# Reshaping an antibody Fv against 4a-hydroxytetrahydrobiopterin dehydratase

The surface this antibody covers consists of one face of a helix and two neighboring strands joined by a short loop. It belongs to 4a-hydroxytetrahydrobiopterin dehydratase from Chromatiaceae.

Target sequence: MERKLVFADYELLREFLQRAGDLSEETGIYPNLSFGRTYVNLTLFADEQSGELTAESERFALRIDNLVEPPEEPMP

Starting antibody: VH: QVQLVQSGAEVKKPGSSVKVSCKASGGSFSDDDDIISWVRQAPGQGLEWMGGIDLDFGIINYAQKFQGRVTITADESTSTAYMELSSLRSEDTAVYYCARIYFTDEKDVWGQGTTVTVSS VL: DIQMTQSPSSVSTSVGDRVTITCRASQDIEKDLAWYQQKPGKAPKLLIYDSSKLASGVPSRFSGSGSGTDFTLTISTLQPEDFATYYCQQAFFSPFTFGGGTKVDIK

Structure prediction before any mutation:
Amino acid sequence: MERKLVFADYELLREFLQRAGDLSEETGIYPNLSFGRTYVNLTLFADEQSGELTAESERFALRIDNLVEPPEEPMP
Amino acid sequence: QVQLVQSGAEVKKPGSSVKVSCKASGGSFSDDDDIISWVRQAPGQGLEWMGGIDLDFGIINYAQKFQGRVTITADESTSTAYMELSSLRSEDTAVYYCARIYFTDEKDVWGQGTTVTVSS
Amino acid sequence: DIQMTQSPSSVSTSVGDRVTITCRASQDIEKDLAWYQQKPGKAPKLLIYDSSKLASGVPSRFSGSGSGTDFTLTISTLQPEDFATYYCQQAFFSPFTFGGGTKVDIK
Repeated sequence: MERKLVFADYELLREFLQRAGDLSEETGIYPNLSFGRTYVNLTLFADEQSGELTAESERFALRIDNLVEPPEEPMP
Repeated sequence: QVQLVQSGAEVKKPGSSVKVSCKASGGSFSDDDDIISWVRQAPGQGLEWMGGIDLDFGIINYAQKFQGRVTITADESTSTAYMELSSLRSEDTAVYYCARIYFTDEKDVWGQGTTVTVSS
Repeated sequence: DIQMTQSPSSVSTSVGDRVTITCRASQDIEKDLAWYQQKPGKAPKLLIYDSSKLASGVPSRFSGSGSGTDFTLTISTLQPEDFATYYCQQAFFSPFTFGGGTKVDIK
């Protein structure tokens, strides 16, 4: 699974990287990251036996999507 | 204003390794969110990006051509980055630059270059 | 890796001429492209970042344009100090590859 994220500027990209790193420390899920000035490619690998992402990796991907969008809920 | 000062020229035999240092002067690596890149240029040839390190996040990337032969490290306490190239061949003869690319900035910083000559 | 194809590889020209150099990326890189100038025996020097923004201290005769895959560096009125080799570099996605270079020589 890949997430290709484009940011308006490098400062926003660096803020995302910080938050994604914090999320990795919280969850124990460490995606492959590659980035440049305004682009991040985040890769989560499927389980080789099933050919599908784990539920934890899918939840991680959804939380990554929330990092690029403003939160609408009072939680977390 | 930060300056990058590289170690001196080296003459190496094929099959050996070289380690080039790149020291920040007038600043430190921890003050910026930039990538320290290693770029080489063979005689009469173009620029070739070898790899880079993002010191804030510990992310290191290598060009695929050098994967397995290049090792990039840094020591923030001494503000020094290192590039080691192993299994040297004659085609590795080049000037090796370290560069601090300011992605949010309109100014770059380059080291003076380190000439590595590989000859039998 | 993103490949950067730069053309022409060289140009012979005269002071006062307009010089146009192109760079093509193998994939969409938005506007994350830089142009460098290099003179013999010296490290490269940044001219343009973000496709079209001038680096500090760079004369206004240099301009850049483009987005996506096709990019152009233009020197509107070539000066004697502009004879050099020019490189593009993408900063979109690691590894940050360079174009092959364009040597601008006196005719």

The target's helix presents Tyr10, Arg14, Leu17 and Gln18. Its strands supply Val6, Leu33, Ser34, Phe35 and Tyr39, and its loop comprises Gly36, Arg37 and Thr38. Antibody residues are marked VH or VL and numbered sequentially along each chain.

Every structure and binding effect described here is computed rather than measured. Each design is made from, and compared with, the best one so far, called the reference. The first reference is the starting antibody, which cannot be placed reliably on the target.

## VH Phe57Gln and VL Phe92Val

The predicted effect of these swaps is negative. They remove aromatic rings from CDR-H2 and CDR-L3, but neither antibody has a dependable placement, so contacts cannot explain the result.

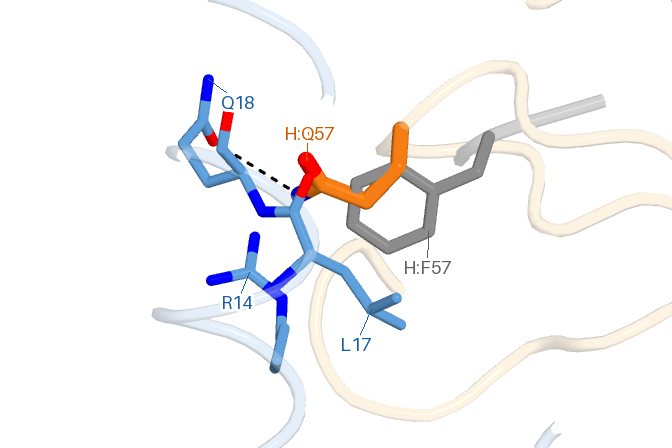
VH Phe57Gln near target Arg14, Leu17 and Gln18, with the old side chain gray, the new one orange and target residues blue. Throughout, dashed lines are the polar contacts of just the one model drawn; the description keeps to bonds found in a majority of the models.

## VL Asp50Trp and VL Phe96Ile

This pair also has a negative predicted effect. CDR-L2 trades a charge for a bulky ring while CDR-L3 loses a ring, and the binding geometry remains uncertain.

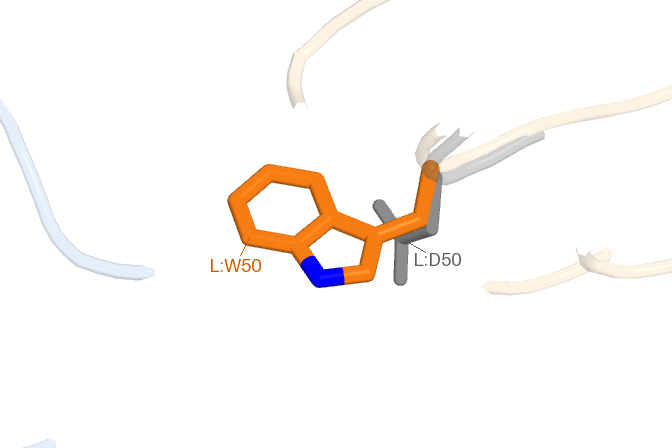
VL Asp50Trp, with the old binder superimposed on the new pose.

## VH Phe57Ile and VL Phe92Pro

Replacing these phenylalanines gives a negative predicted effect. Isoleucine keeps the CDR-H2 site hydrophobic and proline restricts the CDR-L3 backbone, but no trustworthy complex shows which matters.

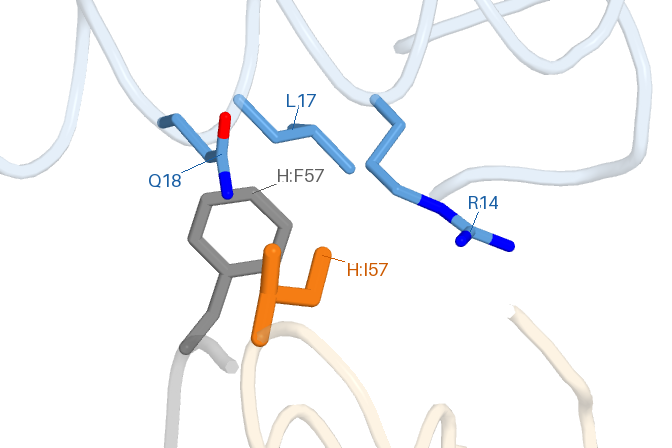
VH Phe57Ile near target Arg14, Leu17 and Gln18.

## VH Asp33Pro and VH Phe103Ile

Here the predicted effect is negative. CDR-H1 loses an acid and CDR-H3 an aromatic ring, again with no reliable contacts to interpret.

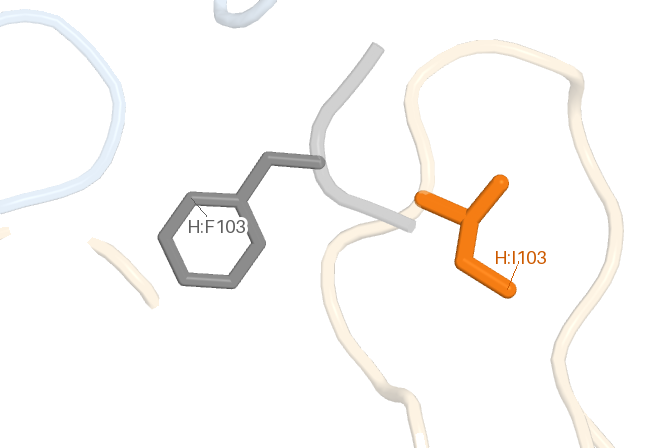
VH Phe103Ile, with the old binder superimposed on the new pose.

## VH Ile59Thr and VL Asp32Glu

Together these swaps have a negative predicted effect. A smaller, more polar residue in CDR-H2 and a longer acid in CDR-L1 leave the placement unresolved. The starting antibody remains the reference.

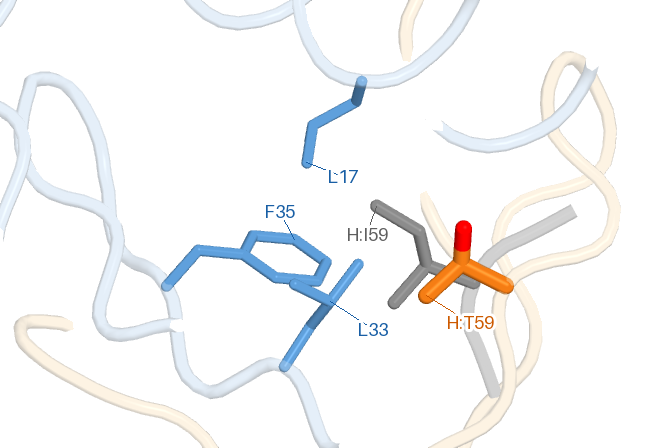
VH Ile59Thr near target Leu17, Leu33 and Phe35, with the old binder superimposed on the new pose.

## VL Ala91Gln and VL Ser94Thr

The predicted effect of these CDR-L3 swaps is positive, and the design becomes the reference. A credible complex now emerges. VL Gln91 lies against target Arg37, their backbones hydrogen-bonded, while VL Thr94 grazes target Ser34 and Phe35. Glutamine's longer side chain may help seat CDR-L3 on the target loop, although neither swap is tested alone.

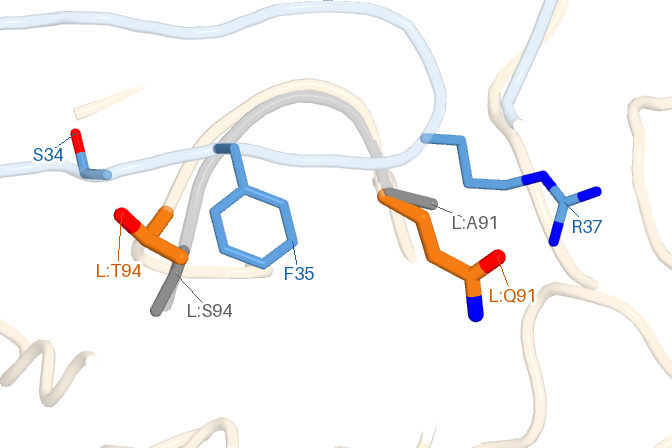
VL Ala91Gln and Ser94Thr beside target Ser34, Phe35 and Arg37.

## VH Asp54Glu and VL Phe93Leu

This design has a strongly positive predicted effect, and both swaps carry forward. In CDR-H2, VH Glu54 preserves the aspartate's salt bridge to target Arg14 and its contact with Phe35. VL Phe93 rests only on target Tyr39, whereas leucine also reaches Ser34 and Phe35.

Elsewhere, VH Ile59 meets target Leu17, VH Glu106 forms a salt bridge with target Arg37, and the VL Thr94 backbone bonds to target Ser34. VL Asp32 loses its hold on target Thr38. These scattered changes suggest that the whole interface settles differently, with credit belonging to the pair.

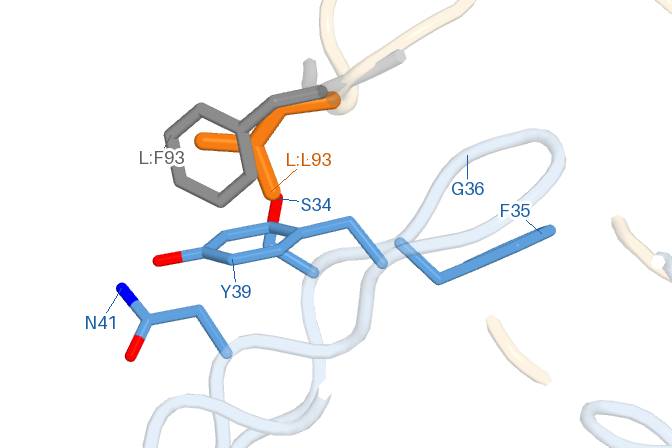
VL Phe93Leu among target Ser34, Phe35, Gly36 and Tyr39.

## VL Phe92Tyr and VL Leu93Asp

The predicted effect is positive, making this design the new reference. VL Tyr92 keeps the phenylalanine's backbone hydrogen bond with target Gly36 and its packing against Tyr39. VL Asp93 still touches target Tyr39, but exchanges leucine's other packing for hydrogen bonds to target Ser34 and the Phe35 backbone. A carboxylate plausibly suits these exposed polar groups.

Meanwhile, VL Asp32 regains target Thr38 and VL Tyr49 meets target Arg37. The VH Glu106 salt bridge disappears, as does bonding between VL Thr94 and target Ser34.

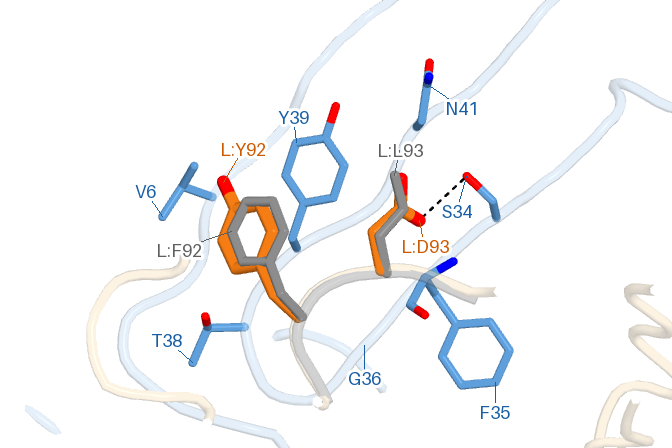
VL Phe92Tyr and Leu93Asp near target Ser34, Phe35, Gly36 and Tyr39.

## VL Gln91Tyr and VL Tyr92Met

A strongly negative predicted effect follows, and the reference stands. There, VL Gln91 holds target Arg37 through both backbone and side chain, while VL Tyr92 engages target Gly36 and Tyr39. The variant can no longer be placed with confidence. Crowding at VL 91 or loss of the ring at VL 92 could be responsible.

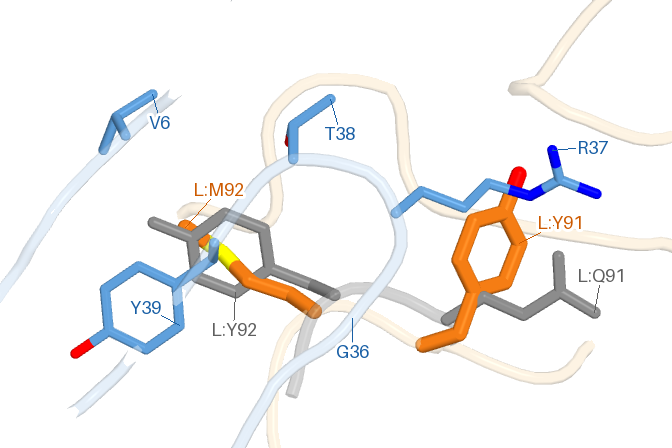
VL Gln91Tyr and Tyr92Met overlaid on the reference pose near target Gly36, Arg37 and Tyr39.

## VH Phe57Asp and VH Phe103Glu

Introducing these acids has a strongly negative predicted effect. In the reference, VH Phe57 covers target Leu17 and Gln18, while VH Phe103 nestles against target Tyr10, Gly36 and Arg37. The variant has no dependable placement. Despite the nearby target arginines, carboxylates are probably poor substitutes for broad nonpolar surfaces at one or both sites.

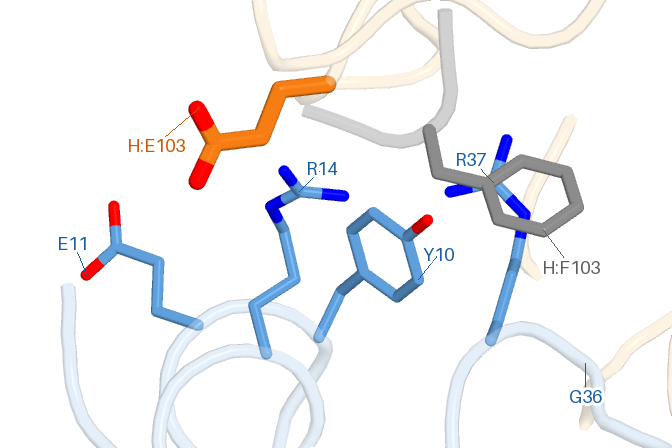
VH Phe103Glu overlaid on the reference pose near target Tyr10, Glu11, Arg14 and Arg37.

## VH Asp33Glu and VL Thr94Ser

For these conservative swaps, the predicted effect is negative. VH Glu33 stays against target Arg14 and adds a salt bridge. VL Ser94 retains backbone pairing with target Phe35, but loses threonine's packing and side-chain hydrogen bond there. VL Tyr49 also leaves target Arg37. Threonine's methyl group may both fill space and orient its hydroxyl, a contribution the new salt bridge apparently does not replace.

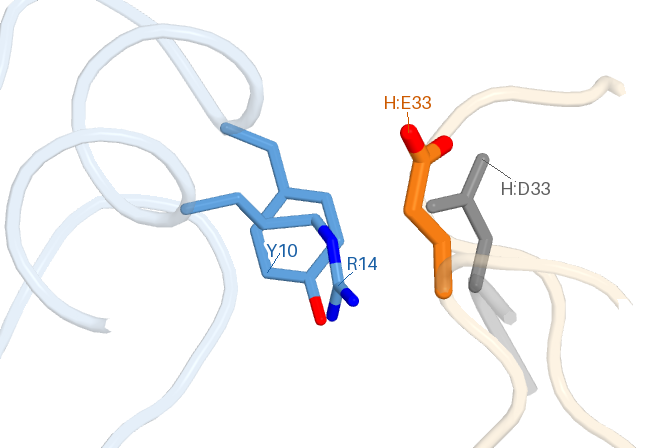
VH Asp33Glu beside target Tyr10 and Arg14.

## VH Thr104Asn and VL Tyr92His

The predicted effect is strongly negative. In CDR-H3, VH Thr104 leans on target Tyr10, whereas asparagine instead hydrogen-bonds to Arg37. VL His92 keeps tyrosine's contacts with target Gly36 and Tyr39.

VL Asp32 gains a salt bridge to target Arg37 but loses its bond to the Thr38 backbone. Target Arg37 also loses its bond to the VH Phe103 backbone and its contact with VL Tyr49. Rearrangement around this arginine may explain the cost, which cannot be assigned to either swap alone.

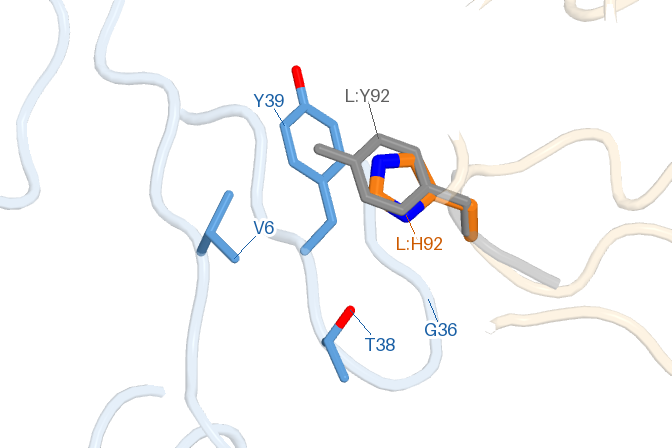
VL Tyr92His near target Val6, Gly36, Thr38 and Tyr39.

## VH Phe103Trp and VL Tyr49Arg

This combination yields a negative predicted effect. VH Trp103 extends its packing to target Phe35 but loses the backbone bond to Arg37. In the framework, VL Arg49 gives up tyrosine's contact with target Arg37 and finds no lasting partner, perhaps because like charges repel.

VL Asp32 gains a salt bridge to target Arg37, but the VL Gln91 side chain releases that residue, and VH Glu54 loses its bridge to target Arg14.

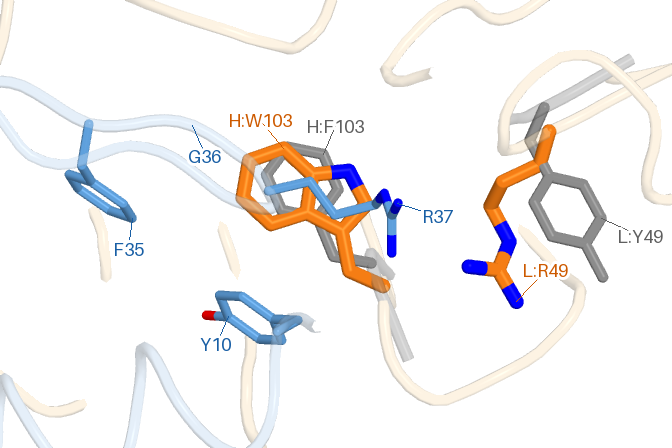
VH Phe103Trp and VL Tyr49Arg around target Tyr10, Phe35, Gly36 and Arg37.

## VH Phe57Ile and VH Phe103Val

With these smaller hydrophobic residues, the predicted effect is strongly negative. VH Ile57 still covers target Leu17 and Gln18. VH Val103 retains target Tyr10 and Arg37 but no longer reaches Gly36, and VL Asp32 loses packing against target Arg37 and Thr38, along with its bond to the Thr38 backbone. Size and shape therefore seem to matter alongside hydrophobicity.

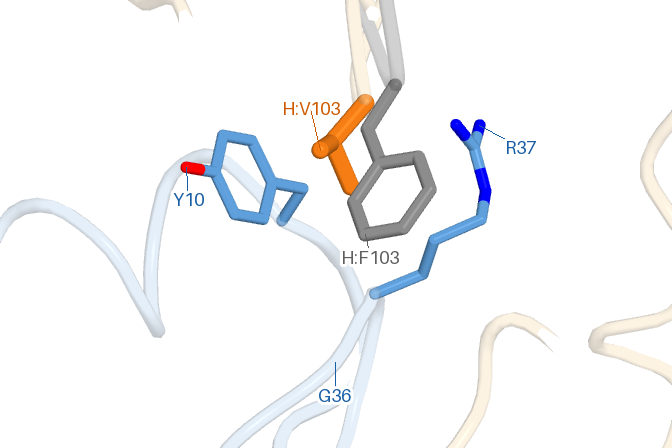
VH Phe103Val beside target Tyr10, Gly36 and Arg37.

## VH Asp32Val and VL Lys31Asp

The predicted effect is roughly neutral, so neither swap is kept. In CDR-H1, VH Val32 loses the aspartate's backbone bond to target Arg14. VL 31, in CDR-L1, makes no persistent contact as either residue.

Elsewhere, VH Phe57 meets target Arg14, VH Glu106 pairs with target Arg37, and VL Glu30 bonds to target Thr38. VL Asp32 loses its bond to the target Thr38 backbone, and VL Tyr49 leaves target Arg37. Gains and losses appear to cancel.

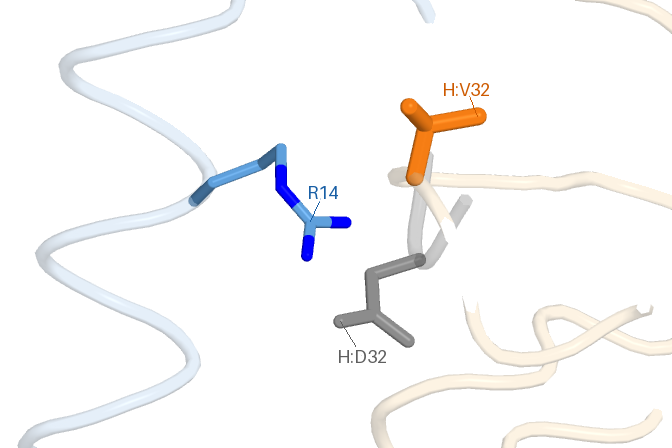
VH Asp32Val beside target Arg14.

## The resulting design and what the target favors

The best design combines VH Asp54Glu with VL Ala91Gln, Phe92Tyr, Phe93Asp and Ser94Thr. Its predicted improvement over the start is large, and its modelled interface is moderately confident.

Final sequence: VH: QVQLVQSGAEVKKPGSSVKVSCKASGGSFSDDDDIISWVRQAPGQGLEWMGGIELDFGIINYAQKFQGRVTITADESTSTAYMELSSLRSEDTAVYYCARIYFTDEKDVWGQGTTVTVSS VL: DIQMTQSPSSVSTSVGDRVTITCRASQDIEKDLAWYQQKPGKAPKLLIYDSSKLASGVPSRFSGSGSGTDFTLTISTLQPEDFATYYCQQQYDTPFTFGGGTKVDIK

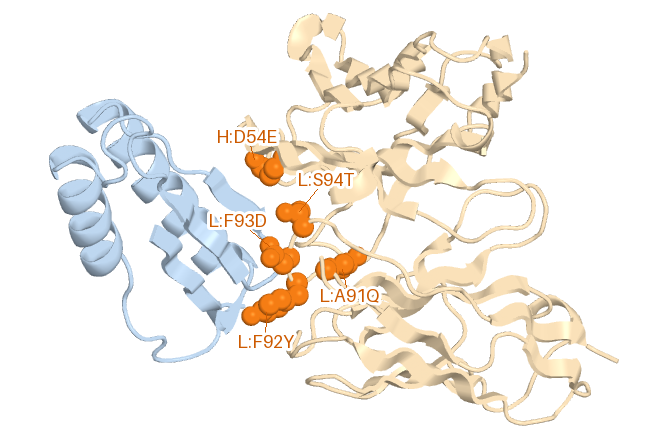
The final complex, with the target pale blue, the binder pale orange and side chains that differ from the start as orange spheres.

The predictions favor a CDR-L3 whose backbone pairs with target Phe35, Gly36 and Arg37. Its preferred side chains are glutamine at VL 91, tyrosine at VL 92, a small hydrogen-bond acceptor at VL 93 and threonine at VL 94.

Around this core, they favor phenylalanines at VH 57 and VH 103, threonine at VH 104 against target Tyr10, and nonpolar cover for target Phe35 from VH Ile35, VH Ile59 and VL Phe96. Acids complete the modelled interface: VH Glu54 and Asp56 face target Arg14, and VL Asp50 faces target Arg37.

The predictions discourage shrinking or charging the two VH phenylalanines, placing a positive charge beside target Arg37, and trading close packing for an extra polar contact. Because every design changes two residues, each single-position preference remains an inference.